# Side-chain edits to a minibinder against Brachionus profilin

The starting design is a helical minibinder of 65 residues, modelled against profilin, an actin-binding protein, from Brachionus. Its first two helices lie against helices near the two ends of the target chain. All structures and effects on binding described here are plausible estimates from structure prediction, not experimental measurements.

Target sequence: MSWQGYVETLMATKSLTACGIFGHDGSVWATSQGFPMTAESIRQVVSSTLDSSKAASGVTVGNERYILVRGDPGVSVVLKKGQSGIVACRSAQCCIIALHDQTIKSEIALTHVGKIIDYLTKHGY

Starting binder sequence: QSEFSRDEERMLKRLFERAAQGMSPEDLVMFFALLLELFANSPEVRRAMYRFFRRILRRRRRRRQ

The two are predicted to dock like this:
């Protein structure tokens, strides 16, 4: 399975507006079409899954600012702008970042991301 | 009353066929388990997904003969 195949699988849940898979250094392994984050914001969110203080000032996507609402150090973060959100979860080698809108709660989005992370972890990633 | 639409079946077929390119049989079974966790919302959908998966595996075994 290619990295793009995992992105397609996540988008097929219909729970996300965008997602991507990134190395811990922020390098791009795969993204959905039109993934809206800059390299700087990607690195910020990736590092925040290890140490949530890296997102304490919030994360900007376009002209919208998302505020950190939950961090599980070494595992995941949740950021929100109203009912929209960014969720991210890290594995040993990579991090998945996903965005969702008001139609889905962050916990559902994070659950889908977490299942892909668990699968990748079992396969050495 | 299947909750498993033709569009959902087509999407899962495409995902599974792409995964099957280069996966071992054991990895493919585990990938199918992941698809069940993500997409099977009812016993009816779960059964439909199992039937779909078994059909794909039978076709692959025949081609390997």
């Amino acid at each position: 399975m290619s990295w793009q195949g995992y992105v397609e699988t996540l988008m097929a849940t219909k729970s996300l507006t965008a997602c991507g898979i990134f190395g811990h250094d922020g390098s791009v392994w795969a993204t959905s079409q039109g993934f809206p984050m800059t390299a700087e914001s990607i690195r910020q969110v990736v590092s925040s899954t290890l140490d949530s203080s890296k997102a304490a000032s919030g994360v900007t996507v376009g002209n919208e600012r998302y505020i950190l609402v939950r961090g599980d150090p070494g595992v995941s973060v949740v950021l929100k702008k109203g009912q929209s959100g960014i969720v991210a979860c890290r594995s040993a080698q990579c991090c998945i970042i996903a965005l969702h809108d008001q139609t889905i709660k962050s916990e559902i989005a994070l659950t889908h991301v977490g299942k892909i992370i668990d699968y990748l972890t079992k396969h050495g990633y | 009353q299947s909750e498993f639409s033709r569009d959902e079946e087509r999407m899962l077929k495409r995902l599974f066929e792409r995964a099957a390119q280069g996966m071992s049989p054991e990895d493919l079974v585990m990938f199918f388990a992941l698809l069940l966790e993500l997409f099977a919302n009812s016993p009816e959908v779960r059964r439909a997904m199992y039937r779909f998966f078994r059909r794909i595996l039978r076709r692959r075994r025949r081609r390997r003969q």

On the binder's first helix, Met11 rests on target Ala12, Leu15 meets Glu8 and Thr9, and Arg14 and Arg18 form salt bridges with Glu8. Met23, in the following loop, touches target Met1.

On the second helix, Phe31 lies against target Met1 and Tyr119, Leu34 against Lys115, Ile116 and Tyr119, Leu38 against Thr13, His112 and Lys115, and Phe39 against Ala12 and Thr13. Binder Asp27 hydrogen-bonds to His123, Met30 touches Lys122 and His123, and Glu37 meets Lys115, with a backbone hydrogen bond. Each variant is made from, and compared with, the best design so far, called the baseline.

## D27E + M30D

This pair of edits in the second helix is predicted to be beneficial. Binder Asp30 forms a salt bridge with target Lys122 and a hydrogen bond to His123, both residues that methionine only rested against, and also reaches Tyr119. The longer Glu27 exchanges its predecessor's hydrogen bond to His123 for a backbone hydrogen bond with Tyr119, while still touching His123.

Elsewhere, binder Phe31 gains contact with Tyr6, and Glu37 loses its backbone hydrogen bond to Lys115. Acidic side chains plausibly suit this lysine and histidine patch, although the comparison cannot divide the credit. Both edits enter the baseline.

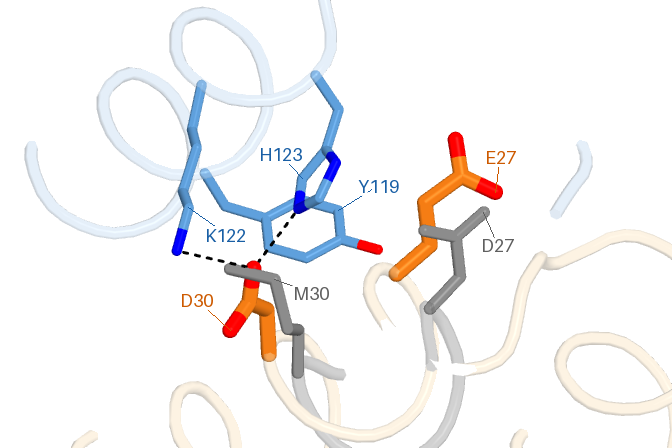
M30D and D27E beside target Tyr119, Lys122 and His123, with old side chains in gray, new ones in orange and target residues in blue. Each close-up shows one of several predicted models, with close polar atoms joined by dashes; the text follows the consensus of the predictions, so the two can differ.

## L38Q

The L38Q variant ranks lower than the baseline. Binder Leu38 spans target Thr13, His112 and Lys115, whereas glutamine engages only His112, with hydrogen bonds to its side chain and backbone. These bonds apparently do not repay the loss of nonpolar contact across both target helices. Leucine stays.

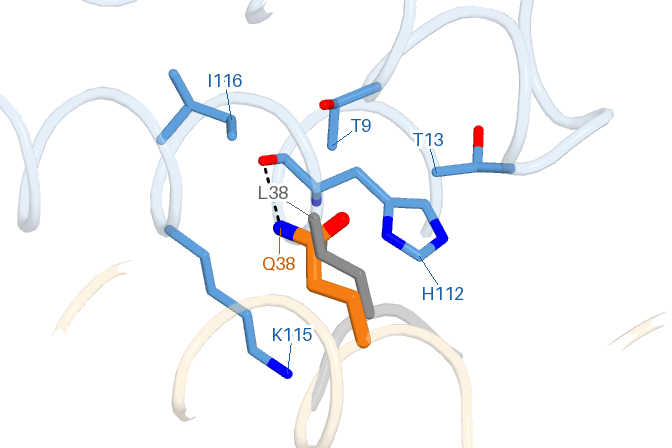
L38Q among target Thr9, Thr13, His112, Lys115 and Ile116.

## E27T

Threonine at binder position 27 is predicted to bind worse. It still touches target His123 but lacks the backbone hydrogen bond that Glu27 makes with Tyr119. A short, branched residue may sit less well at this edge, and the edit also removes a negative charge near a basic patch. Glu27 is retained.

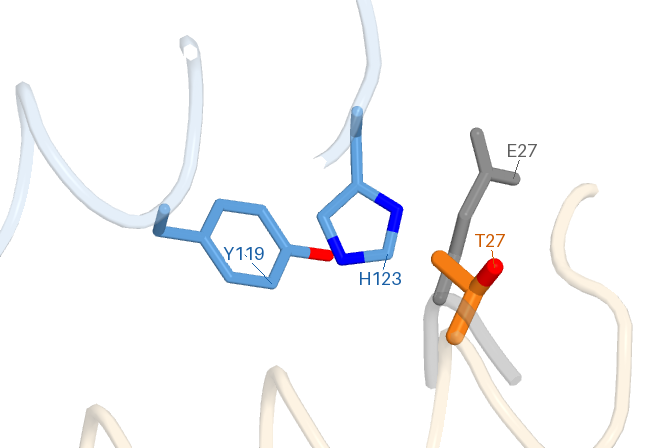
E27T next to target Tyr119 and His123.

## M11F + L15N + E37Y

Together, these edits score far below the baseline, and the binder can no longer be placed reliably. In the baseline, Met11 touches target Ala12, Leu15 lies on Gly5 and Thr9, and Glu37 forms a salt bridge with Lys115. Added aromatic bulk or the loss of a nonpolar contact could be responsible, but there are no dependable new contacts to decide the matter. None is kept.

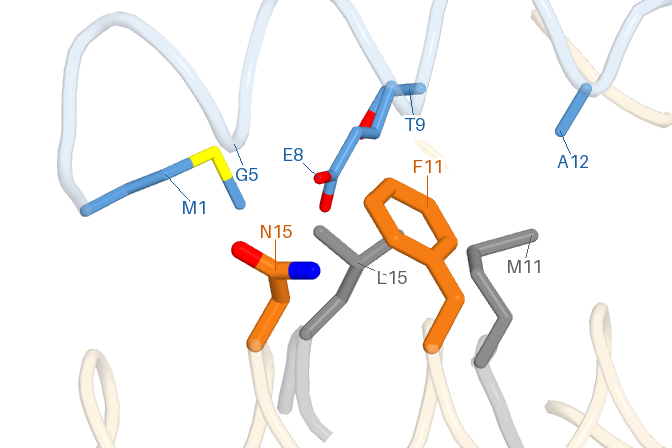
L15N and M11F with target Met1, Gly5, Glu8, Thr9 and Ala12.

## M23L + E37A + F39D

This combination is expected to reduce affinity sharply, and its position on the target is uncertain. It alters binder Met23, which touches target Met1 and Tyr119, removes the acid facing Lys115, and replaces the ring covering Ala12 and Thr13 with a carboxylate. Charge on that largely nonpolar spot is a plausible cause, though F39D is not tested alone. The baseline stands.

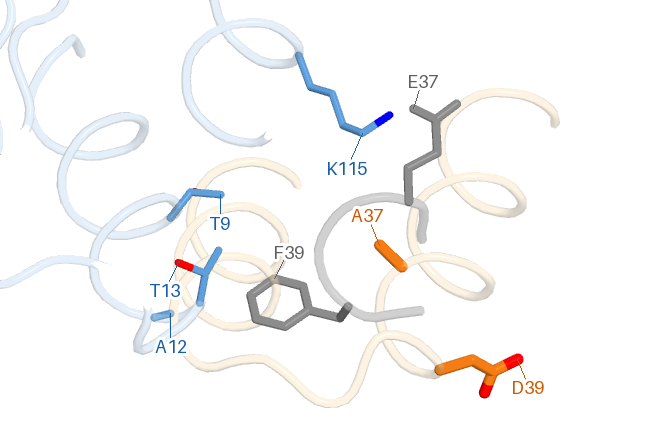
F39D and E37A near target Thr9, Ala12, Thr13 and Lys115, with the variant laid onto the earlier design's pose.

## D30Q

With D30Q, the design ranks lower. Binder Gln30 still hydrogen-bonds to target His123, but the salt bridge with Lys122 and the contact with Tyr119 disappear. Binder Glu27 also loses its hold on Tyr119 and His123, while Glu37 trades close contact with Lys115 for a backbone hydrogen bond. This single edit suggests that aspartate's charge and short reach matter beyond mere polarity, and Asp30 remains.

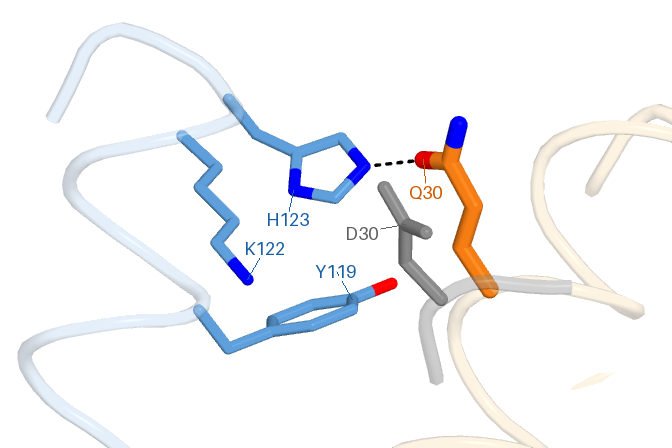
D30Q facing target Tyr119, Lys122 and His123.

## L15I + D30S + F31L

These edits are predicted to be strongly deleterious as a set. Binder Ser30 only grazes target Tyr119 and His123 and makes no salt bridge, Leu31 keeps Met1 and Tyr119 but misses Tyr6, and Glu27 again loses its contacts. Ile15 shifts from Gly5 and Thr9 to Met1 and Glu8, and binder Ala19 comes against Met1. The losses cluster on the second helix, which makes it the likelier source of the decline. The variant is discarded.

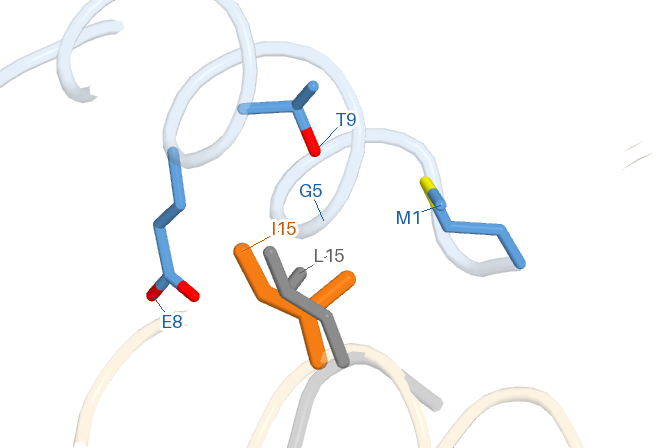
L15I with target Met1, Gly5, Glu8 and Thr9.

## L15T + G22V + L38V

The variant ranks far lower than the baseline. Binder Val38 reaches only target Lys115, giving up Thr13 and His112. Thr15 keeps Gly5 and trades Thr9 for a hydrogen bond to Glu8, while Val22 makes no lasting contact where glycine brushed Met1. Binder Leu35 settles onto Thr9, but Asp30 sits less closely against Lys122. Valine may be too short to bridge the target helices, although the other edits could contribute. None is adopted.

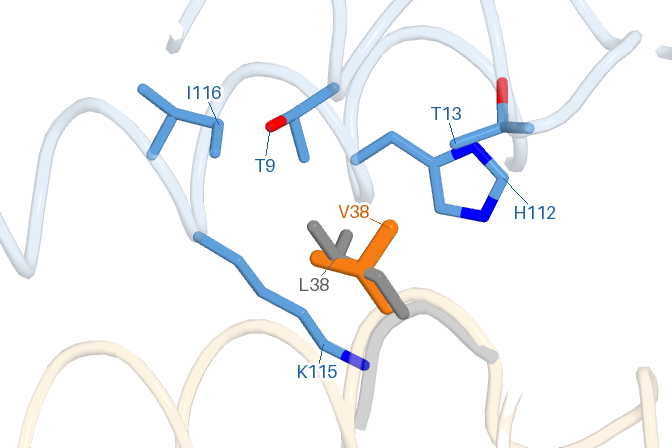
L38V among target Thr9, Thr13, His112, Lys115 and Ile116.

## E37S

Serine at binder position 37 is expected to enhance affinity. It gives up the salt bridge with target Lys115, yet stays against that residue and restores the backbone hydrogen bond. Binder Phe39 also gains contact with Thr9. A small side chain may let this end of the helix seat better, and an exposed salt bridge often contributes little because water competes for both charges. E37S joins the baseline.

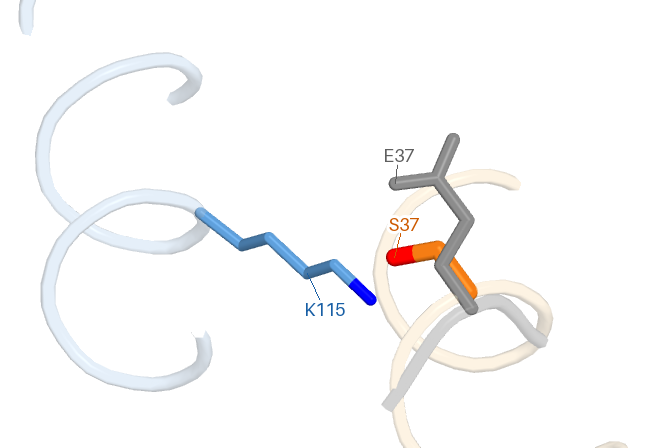
E37S beside target Lys115.

## M11Q + L15I + R55Q

This variant scores above the updated baseline. Binder Gln11 rests on target Ala12 as methionine did, Ile15 lies against Glu8 where leucine met Thr9, and position 55, on the third helix, has no persistent target contact with either residue. These modest differences do not explain the gain. The result does show that Ile15 can be accommodated, despite its earlier appearance with D30S + F31L. All three edits are carried forward.

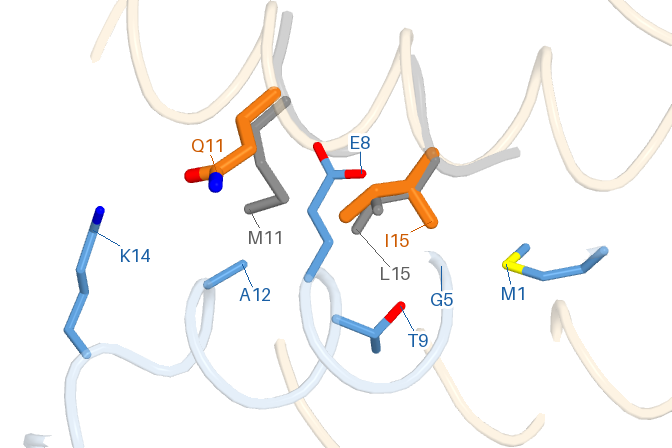
L15I and M11Q with target Met1, Gly5, Glu8, Thr9, Ala12 and Lys14.

## F31A + L38F

The pair is predicted to bind much worse. Binder Phe38 keeps the leucine's partners and adds target Thr9, Leu10 and Ile116, but Ala31 loses Tyr6 and only skims Met1 and Tyr119. Binder Met23 and Glu27 lose Tyr119, and Glu27 also loses His123, although Ala19 and Leu35 gain contact with Met1 and Thr9, respectively. Removing the ring at 31 may leave a gap, or the ring at 38 may displace the helix. Both edits are dropped.

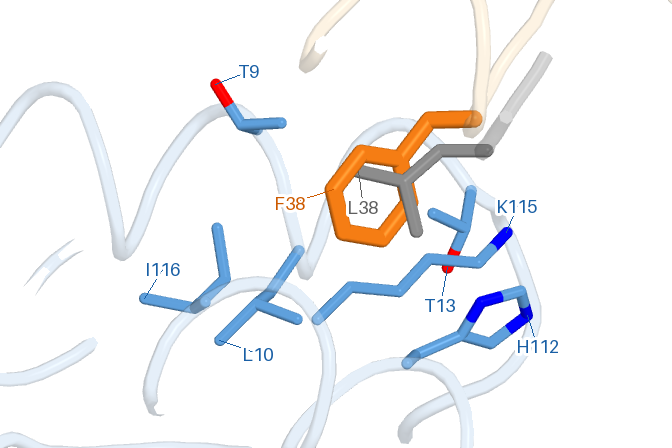
L38F among target Thr9, Leu10, Thr13, His112, Lys115 and Ile116.

## M23Y + E27Y + L38Y

With these tyrosines the variant scores far lower, and no trustworthy arrangement of the complex emerges. They replace binder Met23 and Glu27, both beside target Tyr119, and Leu38, beside Thr13, His112 and Lys115. Rigid rings with polar tips may crowd these sites, but the responsible edit cannot be identified. The baseline is unchanged.

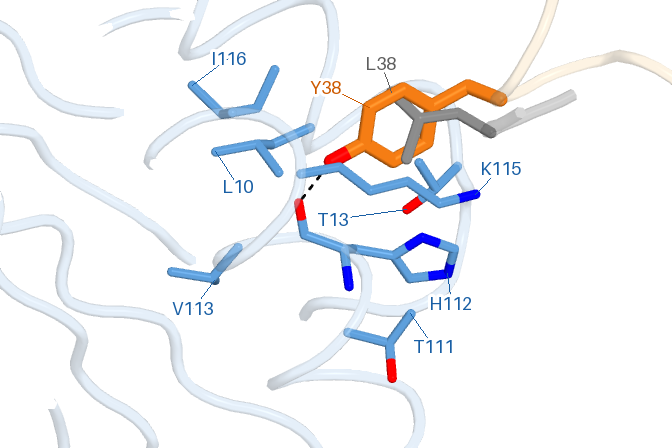
L38Y with target Leu10, Thr13, Thr111, His112, Val113, Lys115 and Ile116.

## L35E

On its own, L35E is predicted to be highly deleterious, leaving the binder without a well-defined placement. Binder Leu35 only brushes target Thr9, so lost direct contact hardly explains the result. It lies among the second helix's nonpolar residues, where a charge might be costly to bury or might disturb the binder's own fold. Leu35 is kept.

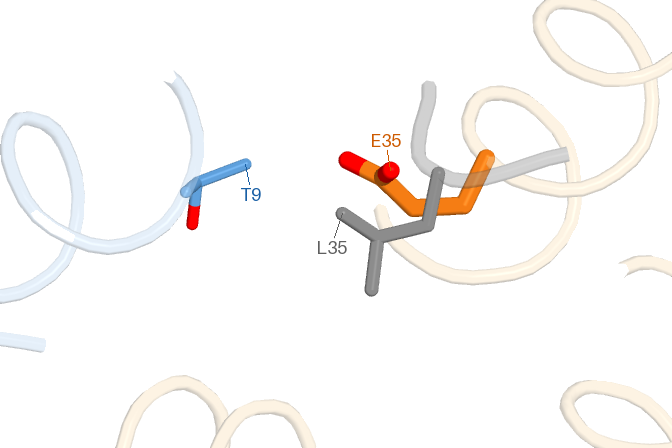
L35E near target Thr9, with the variant laid onto the earlier design's pose.

## N41D

N41D is predicted to be neutral. Binder position 41 lies in the loop after the second helix, and neither asparagine nor aspartate holds a contact with the target, which probably explains why the added charge matters so little. The baseline keeps Asn41.

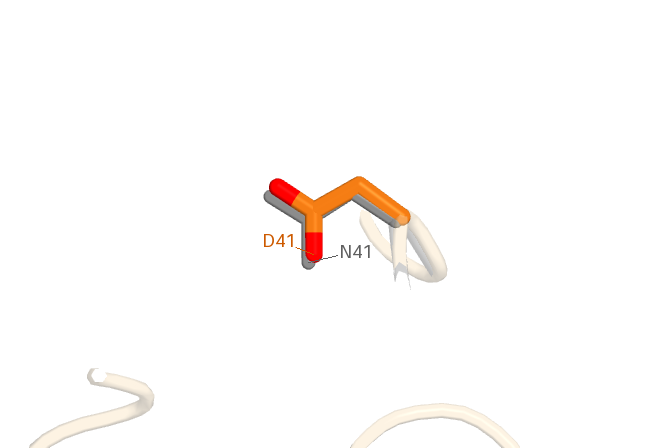
N41D, with no target residue close enough to be drawn.

## Q11M + L34E + F39Y

This set ranks far lower, and the predicted binding mode becomes unreliable. Binder Met11 restores a residue that earlier baselines accommodated beside target Ala12. Glu34 puts a charge where leucine met Lys115, Ile116 and Tyr119, and Tyr39 adds a hydroxyl to the ring over Thr9, Ala12 and Thr13. Burying the glutamate seems the most likely cost, even with a lysine nearby, but that edit is not isolated. The set is rejected.

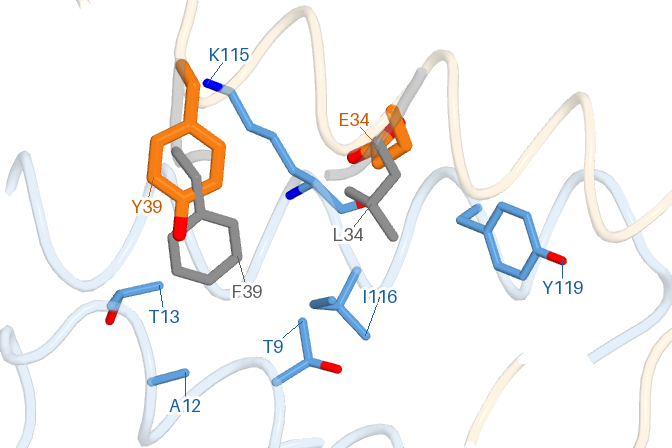
L34E and F39Y near target Thr9, Ala12, Thr13, Lys115, Ile116 and Tyr119, with the variant laid onto the earlier design's pose.

## A19F + F39T

These edits are expected to reduce affinity greatly. Binder Phe19 lies against target Met1 and Gly5, where alanine only grazed Met1, but Thr39 loses the phenylalanine's hold on Thr9, Ala12 and Thr13. Binder Met23 also parts from Met1 and Tyr119, and Glu27 from His123. The new ring may displace Met23 while the small threonine leaves the opposite end unsupported. Neither edit is retained.

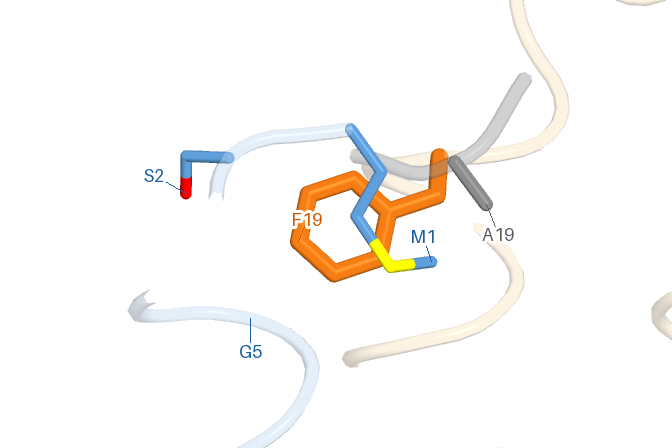
A19F beside target Met1, Ser2 and Gly5.

## The resulting design and what the target asks of a binder

The best design carries M11Q + L15I + D27E + M30D + E37S + R55Q. It ranks far higher than the starting design, and its interface is predicted with confidence.

Final binder sequence: QSEFSRDEERQLKRIFERAAQGMSPEELVDFFALLLSLFANSPEVRRAMYRFFRQILRRRRRRRQ

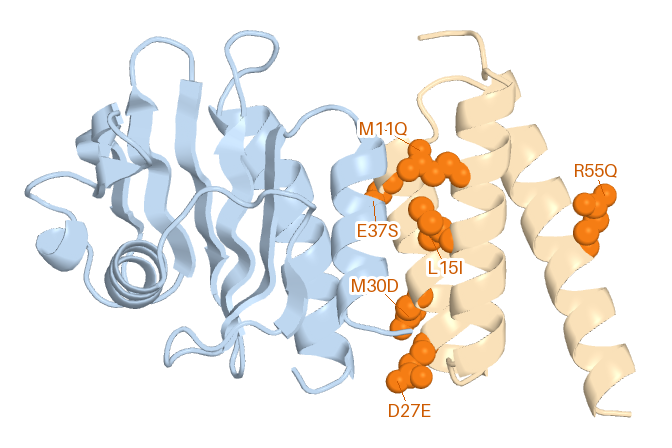
The whole final complex, with the target in pale blue, the binder in pale orange and the side chains that differ from the start as orange spheres.

The predictions favor a nonpolar face on the binder's second helix: Phe31 against target Met1, Tyr6 and Tyr119, Leu34 against Ile116 and its neighbors, Leu38 between Thr13 and His112, and Phe39 over Thr9, Ala12 and Thr13, with Leu35 in support. Single edits back the leucines at 35 and 38, whereas the evidence at 31, 34 and 39 comes from combinations.

At the edges, they favor binder Glu27 and Asp30 facing target Tyr119, Lys122 and His123, and the small Ser37 beside Lys115. Binder Met23 covers Met1 and Tyr119, Ile15 and Arg18 meet Glu8, and Gln11 rests on Ala12, though none is tested alone.

The predictions argue against putting charged or polar groups into the nonpolar face, shrinking its side chains, or removing the acids at 27 and 30. Extra hydrogen bonds or added aromatic bulk appear to be poor trades when they cost the contacts that span both target helices.